# Changing a minibinder's side chains against a plant SPX domain

The target was an SPX domain-containing protein from rosid plants, possibly just one domain of it. The site was a largely helical surface mixing hydrophobic and charged side chains, and the binder had 65 residues. All structures and binding outcomes here were computed, not measured.

Target sequence: MKYGKWLRDEIERTFPEWKGQFISYKKLKKQLKLINSRWPRFATTRFLEVNNMRLSIGFTRLLNNELNKINMFYFDKEEDYIIRLKELQDRAEELASDEEKLQVQKDILKFHGEMVLLLNYSVLNFTGLIKIVKKHNKRTGTTFQFSSMPRVMQQPFFSTDLLYKLMRECEEMLGRLFHPQDP

Starting binder: MKILKRLAKFHRAFLKKADSGDLDNSEDVEKFYRRIRRVTVEFFRDDSGFPGFFSDSSFERFLRE

The two are predicted to dock like this:
Amino acid sequence: MKYGKWLRDEIERTFPEWKGQFISYKKLKKQLKLINSRWPRFATTRFLEVNNMRLSIGFTRLLNNELNKINMFYFDKEEDYIIRLKELQDRAEELASDEEKLQVQKDILKFHGEMVLLLNYSVLNFTGLIKIVKKHNKRTGTTFQFSSMPRVMQQPFFSTDLLYKLMRECEEMLGRLFHPQDP
Amino acid sequence: MKILKRLAKFHRAFLKKADSGDLDNSEDVEKFYRRIRRVTVEFFRDDSGFPGFFSDSSFERFLRE
């Protein structure tokens, strides 16, 4: 609850246009609560094993669907940013006036801020992923956590090397616009 | 993490001034850029292949919770 509420509040404050694109932490947590906490102690051992396996598979499927959503959104944004960077570079090379120069400086810095938002998106989703996997491991012990769970540290949305390069190119472009004597 | 929250705050402050029309000179835009760049340099200074952000002590404390 603490992270889920905090995440919802942060999304509404910082990311209103991306609201549906974040990890569905509350939904995952509800699915996770079905495992091990519902069955009477007198249920047969075989019944408990089969139902906990079925519920863990359902949780893992839901988690993988969420990760696919997050990865698709992240890479769609990266592709958009590659295009927008080129457009800004072209505008910065063809400045006609001080007024146009000021507008390009503002647009580049605005774009840089959007890339910071995508970094935040990556971190917030990764944080949610780690928390929900930790909860799953506590609920299930070690039975299925390594055989069916996604590779947490190798998720594509966590690989921000290209985004970092785009941000650096923006910073270099701004540096040239503010201090043009330094090639 | 605290670094990304700081960056988002600076960016939000920039957008507010830009939308209100209060940024009408390059010097003021540069001031926002300098504040943001100092923080982004700190954020991306690692050469390990993965961002150093994810090995931050705050992140590790979160995992141990």

Residues numbered above 100 belong to the target; lower numbers belong to the binder unless stated otherwise. Each variant was made from the current lead, the best design up to that point, and compared with it.

## K5Q

Lys5, in the binder's first helix, grazed the target's Trp6 and Asn120. K5Q tended to leave predicted binding alone and was not kept. Glutamine stayed equally peripheral, suggesting that the charge mattered little.

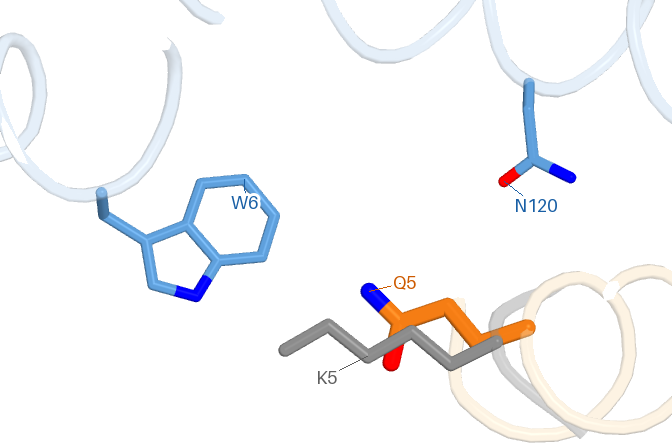
K5Q beside the target's Trp6 and Asn120, with the old side chain gray, the new one orange and target residues blue. In every panel, a dashed line is a polar contact in that particular model; the discussion ignores those that don't recur across predictions.

## F14D

Phe14, also in the first helix, lay against Lys106, Leu109 and Lys110. Calculations indicated that F14D disfavored complex formation, and it was discarded. No reliable binding arrangement emerged. Although lysines attract aspartate, their hydrocarbon stems and the leucine probably needed a nonpolar partner.

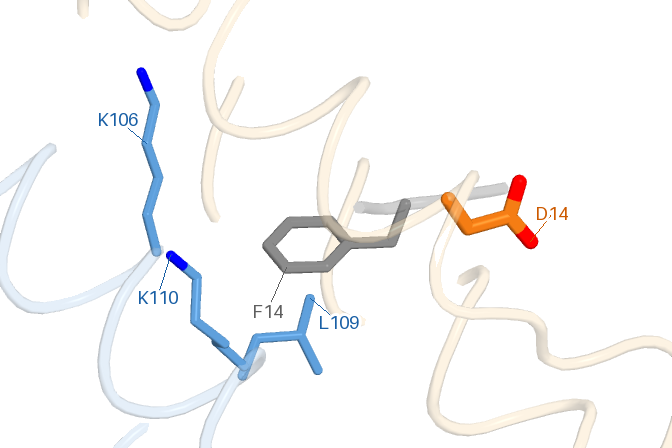
F14D superposed on the earlier pose, with Lys106, Leu109 and Lys110.

## F50Y

Phe50 sat in a loop without consistent target contact. With F50Y, predicted binding suffered, and the change was dropped. The variant could not be placed confidently, and the contacts did not explain why one hydroxyl mattered.

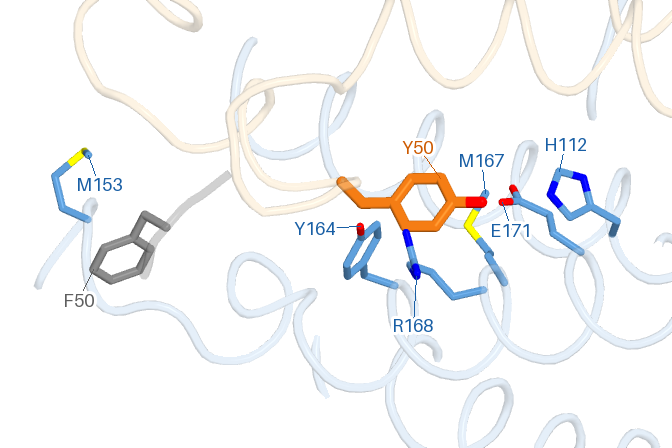
F50Y superposed on the earlier pose, with His112, Met153, Tyr164, Met167, Arg168 and Glu171.

## F44E

Phe44, in the second helix, rested on Leu119, Tyr164 and Met167. Incorporating F44E boosted predicted affinity, giving a new lead. Glutamate only brushed Arg168, but Thr40 gained packing against Glu171, and Phe43 against Tyr164. A negative charge near the arginine, or the repacking, may have outweighed the lost aromatic contacts.

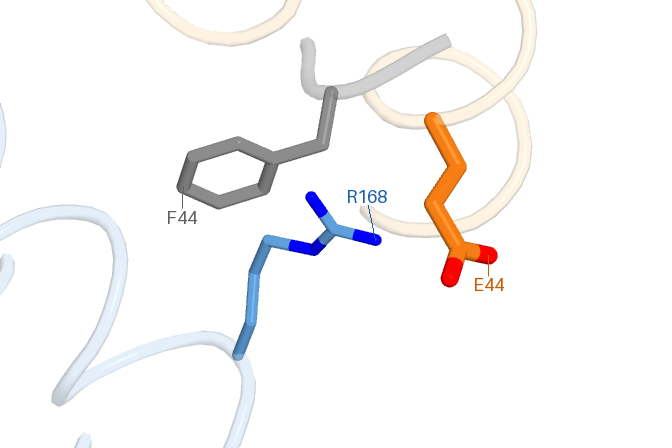
F44E near Arg168, with the old binder superposed on the new pose.

## D24W

Asp24, in the loop after the first helix, lightly touched Leu102 and Lys106. D24W lowered predicted affinity relative to the current lead and was set aside. No dependable pose was found; the bulky ring may have disturbed a loop whose backbone, at Leu23, had hydrogen-bonded to Lys106.

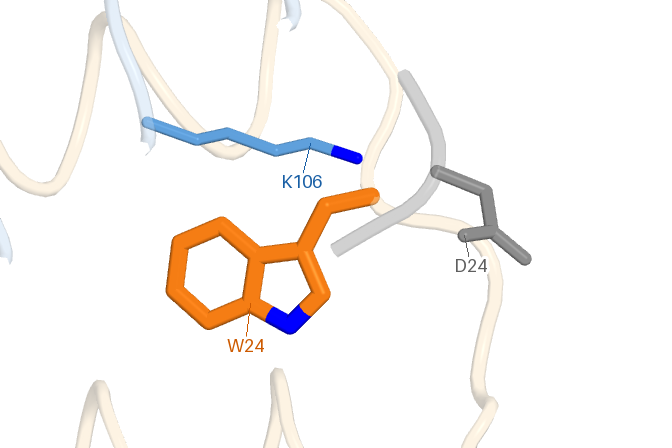
D24W beside Lys106.

## A8I and F53D

Ala8, in the first helix, skimmed the target's Thr14, Val116, Leu117 and Asn120, while loop residue Phe53 had no regular partner. Following A8I and F53D, the binder was predicted to bind far more tightly, and both were kept. Ile8 packed against Asn120, and His11 gained a hydrogen bond to His112 and contact with Leu109. Asp53 remained unengaged. Isoleucine may have seated the helix better, but neither change was tested alone.

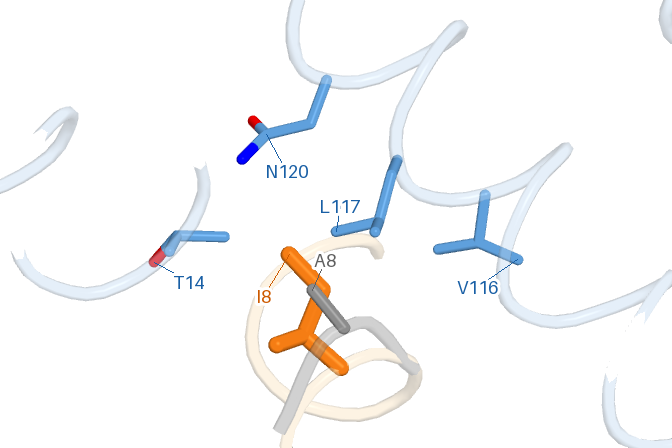
A8I among the target's Thr14, Val116, Leu117 and Asn120.

## T40R

Thr40, in the second helix, touched and hydrogen-bonded to Glu171. T40R tended to improve predicted binding and joined the lead. Arginine formed a salt bridge with Glu171 and lay along Arg168, which now made its own salt bridge to Glu44. The gain plausibly came from these two complementary charge pairs.

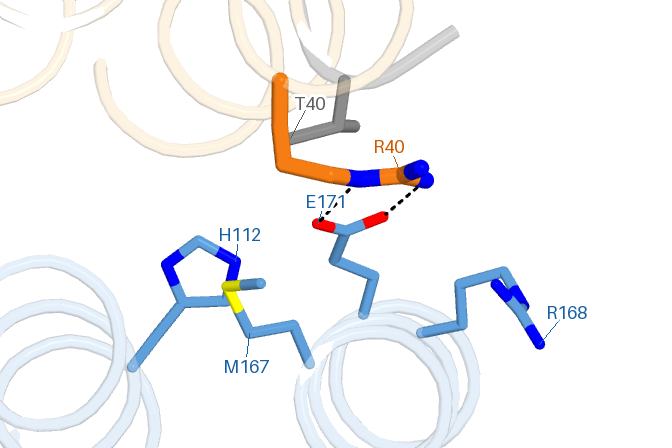
T40R with His112, Met167, Arg168 and Glu171.

## D56P

Asp56, in the third helix, made slight contact with Met153. Calculations indicated that D56P was neutral toward complex formation, so the lead stood. Proline met Phe146, but Phe54 lost Met153 and Leu63 lost Lys134; gains and losses may have cancelled.

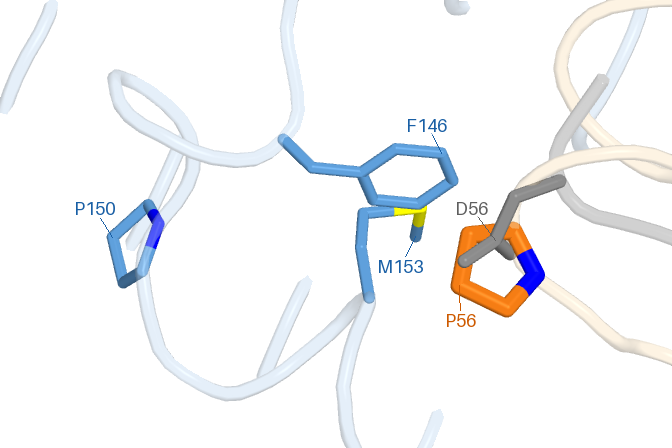
D56P with Phe146, Pro150 and Met153.

## F14W

Phe14 still covered Lys106, Leu109 and Lys110. With F14W, predicted binding suffered greatly, and phenylalanine stayed. Tryptophan kept the first two contacts but lost Lys110, while His11 lost Leu109. Together with F14D, this suggested a patch selective for both size and nonpolar character.

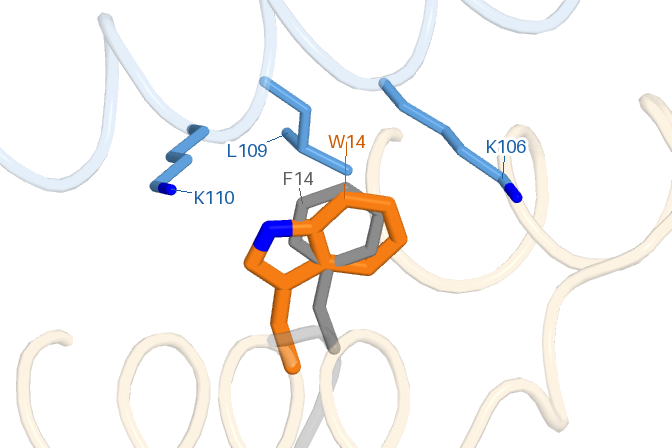
F14W with Lys106, Leu109 and Lys110.

## A18D and Y33F

Ala18, in the first helix, just reached Lys110. Tyr33, in the second, packed against Glu171, Leu174 and Phe178 and hydrogen-bonded to the Glu171 backbone. Incorporating A18D and Y33F did not appreciably alter predicted affinity, and neither was kept. Asp18 formed salt bridges with Lys106 and Lys110, while Phe33 retained the packing without the hydrogen bond. Surface salt bridges compete with water, which may have limited their value.

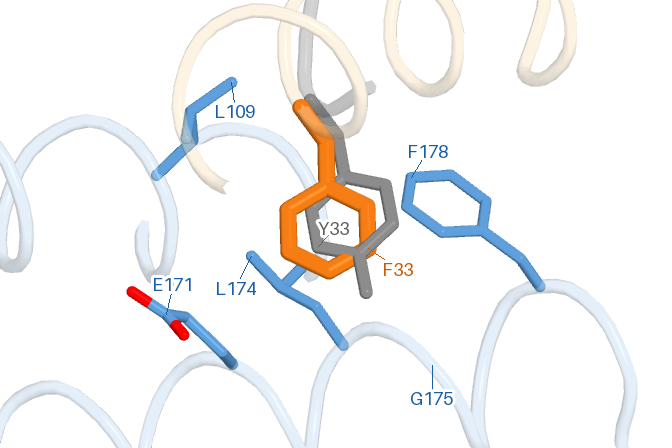
Y33F with Leu109, Glu171, Leu174, Gly175 and Phe178.

## K5Q, F10L, F43V and L63I

In the first helix, Lys5 grazed the target's Trp6 and Phe10 had no stable contact. Phe43, in the second, touched Leu119 and Tyr164; Leu63, in the third, touched Val133 and Lys134. Together, K5Q, F10L, F43V and L63I raised predicted affinity relative to the current lead, and all were carried forward.

Gln5 stayed peripheral, Leu10 remained unengaged, Val43 kept only Tyr164, and Ile63 merely brushed Ile130 and Lys134. These sparser contacts did not explain the gain, and no single change could be credited.

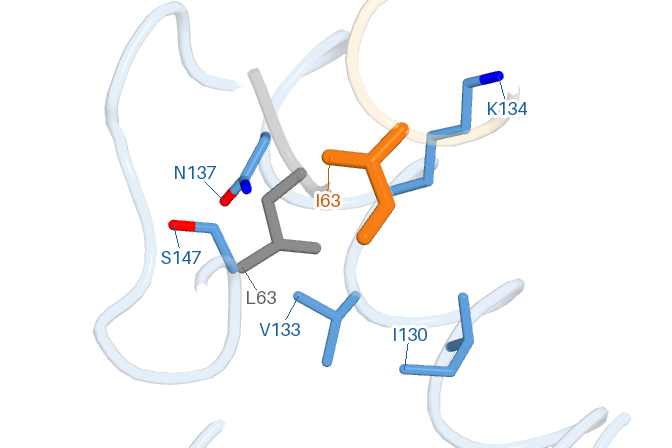
L63I with Ile130, Val133, Lys134, Asn137 and Ser147.

## L7F and F50Q

Leu7, in the first helix, rested on Val116, and Phe50 by now lay against Val123, Phe126 and Phe158. Following L7F and F50Q, the binder was predicted to bind less tightly, and both were dropped. Phe7 additionally reached His112, but His11 lost its contacts with His112 and Leu109, and Gln50 left the hydrophobic patch. Either change could have been responsible, although F50Y had also suggested that position 50 disliked polar groups.

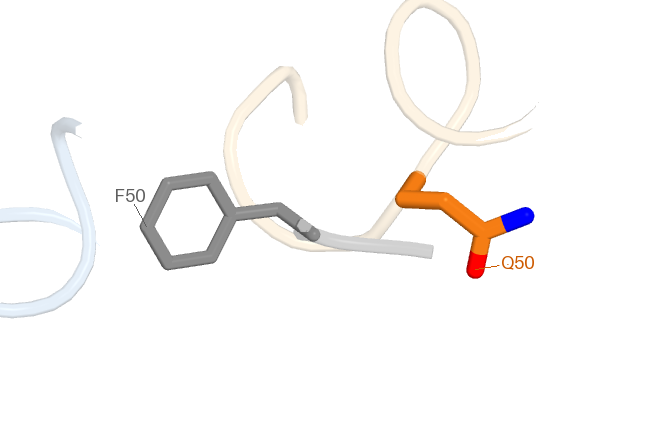
F50Q with the old binder superposed on the new pose and no target residue close enough to draw.

## Q5E and A18R

Gln5 lay loosely beside the target's Glu10 and Asn120, and Ala18 beside Lys110. Q5E with A18R tended to leave predicted binding alone, and the lead was unchanged. Glu5 had no lasting contact, while Arg18 packed against the like-charged Lys110. Position 18 had now accepted either charge, albeit alongside other changes, suggesting a tolerant edge.

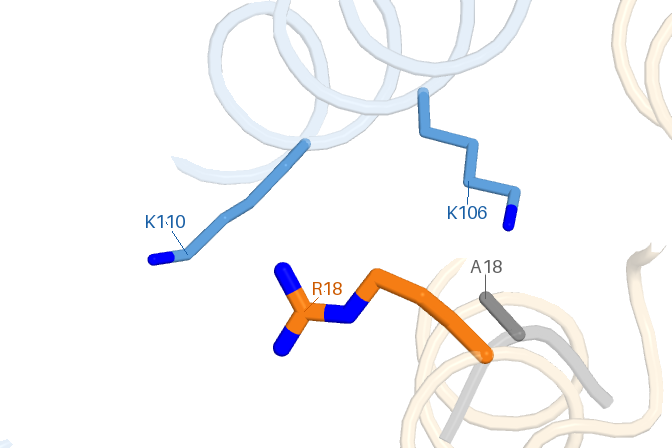
A18R with Lys106 and Lys110.

## N25S

Loop residue Asn25 glanced off Leu102. Calculations indicated that N25S was neutral toward complex formation, and it was not adopted. Serine made the same marginal contact, so probably little was at stake.

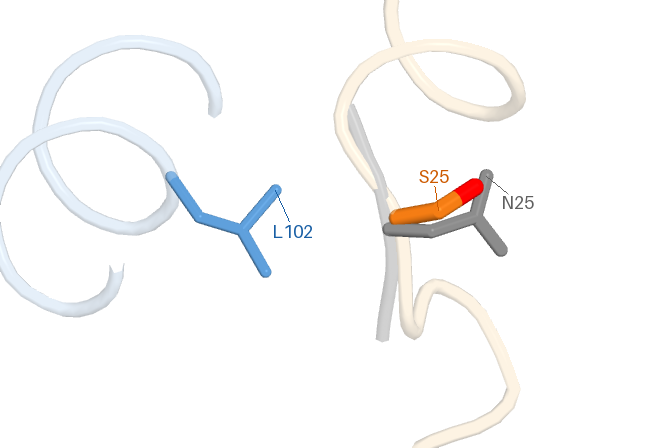
N25S beside Leu102.

## F14W, V29E, R40Y and E44Y

Phe14 occupied its patch around Leu109, and Val29, in the second helix, touched Gln105, Lys106 and Phe178. Arg40 and Glu44 paired with Glu171 and Arg168, respectively. With F14W, V29E, R40Y and E44Y, predicted binding suffered greatly, and all were discarded. No credible pose remained. F14W alone had been very costly, so the effects of charging position 29 and removing both salt bridges could not be separated from it.

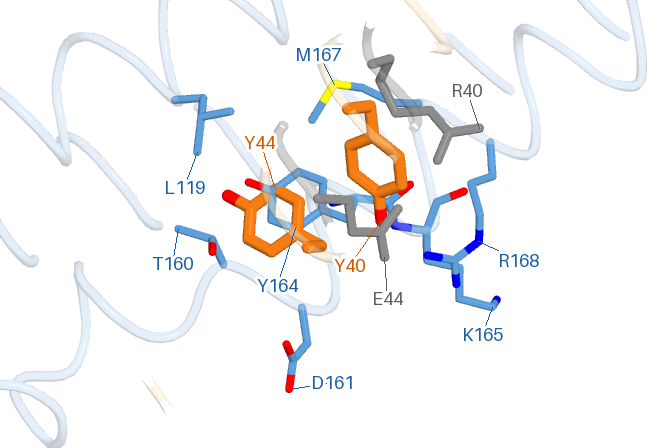
R40Y and E44Y superposed on the earlier pose, with Leu119, Thr160, Asp161, Tyr164, Lys165, Met167 and Arg168.

## Y33F

Tyr33 lay across Glu171, Leu174, Gly175 and Phe178, hydrogen-bonding to the Glu171 backbone. Incorporating Y33F alone left predicted affinity about the same, and tyrosine stayed. Phenylalanine preserved the packing, suggesting that the hydroxyl was dispensable.

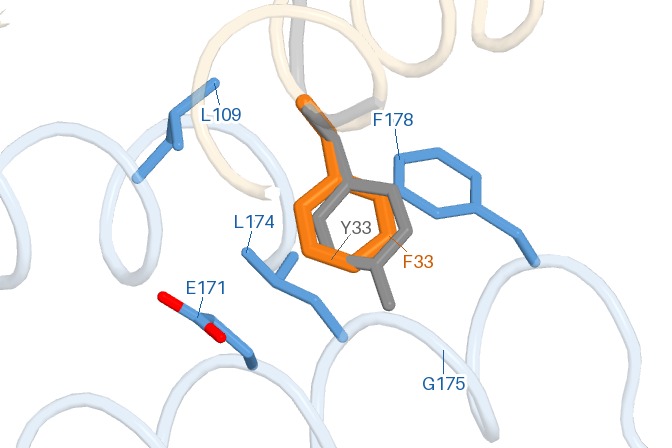
Y33F with Leu109, Glu171, Leu174, Gly175 and Phe178.

## What the predictions favored

The best design carried K5Q, A8I, F10L, T40R, F43V, F44E, F53D and L63I. It was predicted to bind far better than the starting binder, with a confidently modelled interface.

Final binder: MKILQRLIKLHRAFLKKADSGDLDNSEDVEKFYRRIRRVRVEVERDDSGFPGDFSDSSFERFIRE

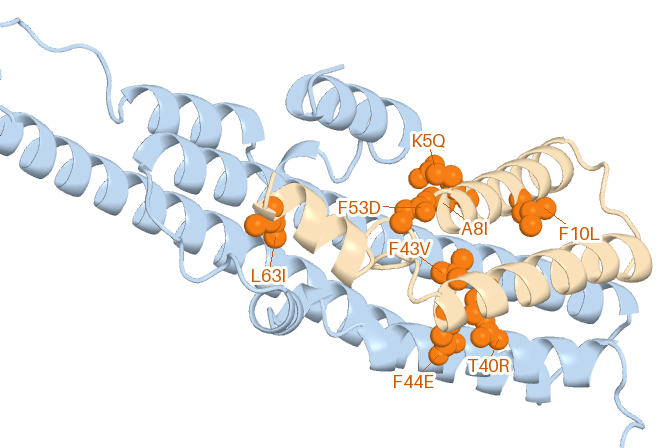
The final complex, with the target pale blue, the binder pale orange and side chains that differ from the start as orange spheres.

The predictions favored nonpolar packing along the site: Phe14 against Leu109 and its flanking lysines, an aromatic ring at 33 against Leu174 and Phe178, and Phe50 against Val123, Phe126 and Phe158. Ile8 beside Asn120 was favored in combination with Asp53. Leu4, Leu7, Val29, Phe59 and Phe62 added hydrophobic contacts, and His11 hydrogen-bonded to His112, though none of these was varied alone.

At the target's charged patch, the predictions favored complementary charges: Arg40 facing Glu171 and Glu44 facing Arg168. Positions 5, 18, 25 and 56 appeared tolerant. The changes to avoid were aspartate or tryptophan at 14, tryptophan at 24 and, probably, polar groups at 50.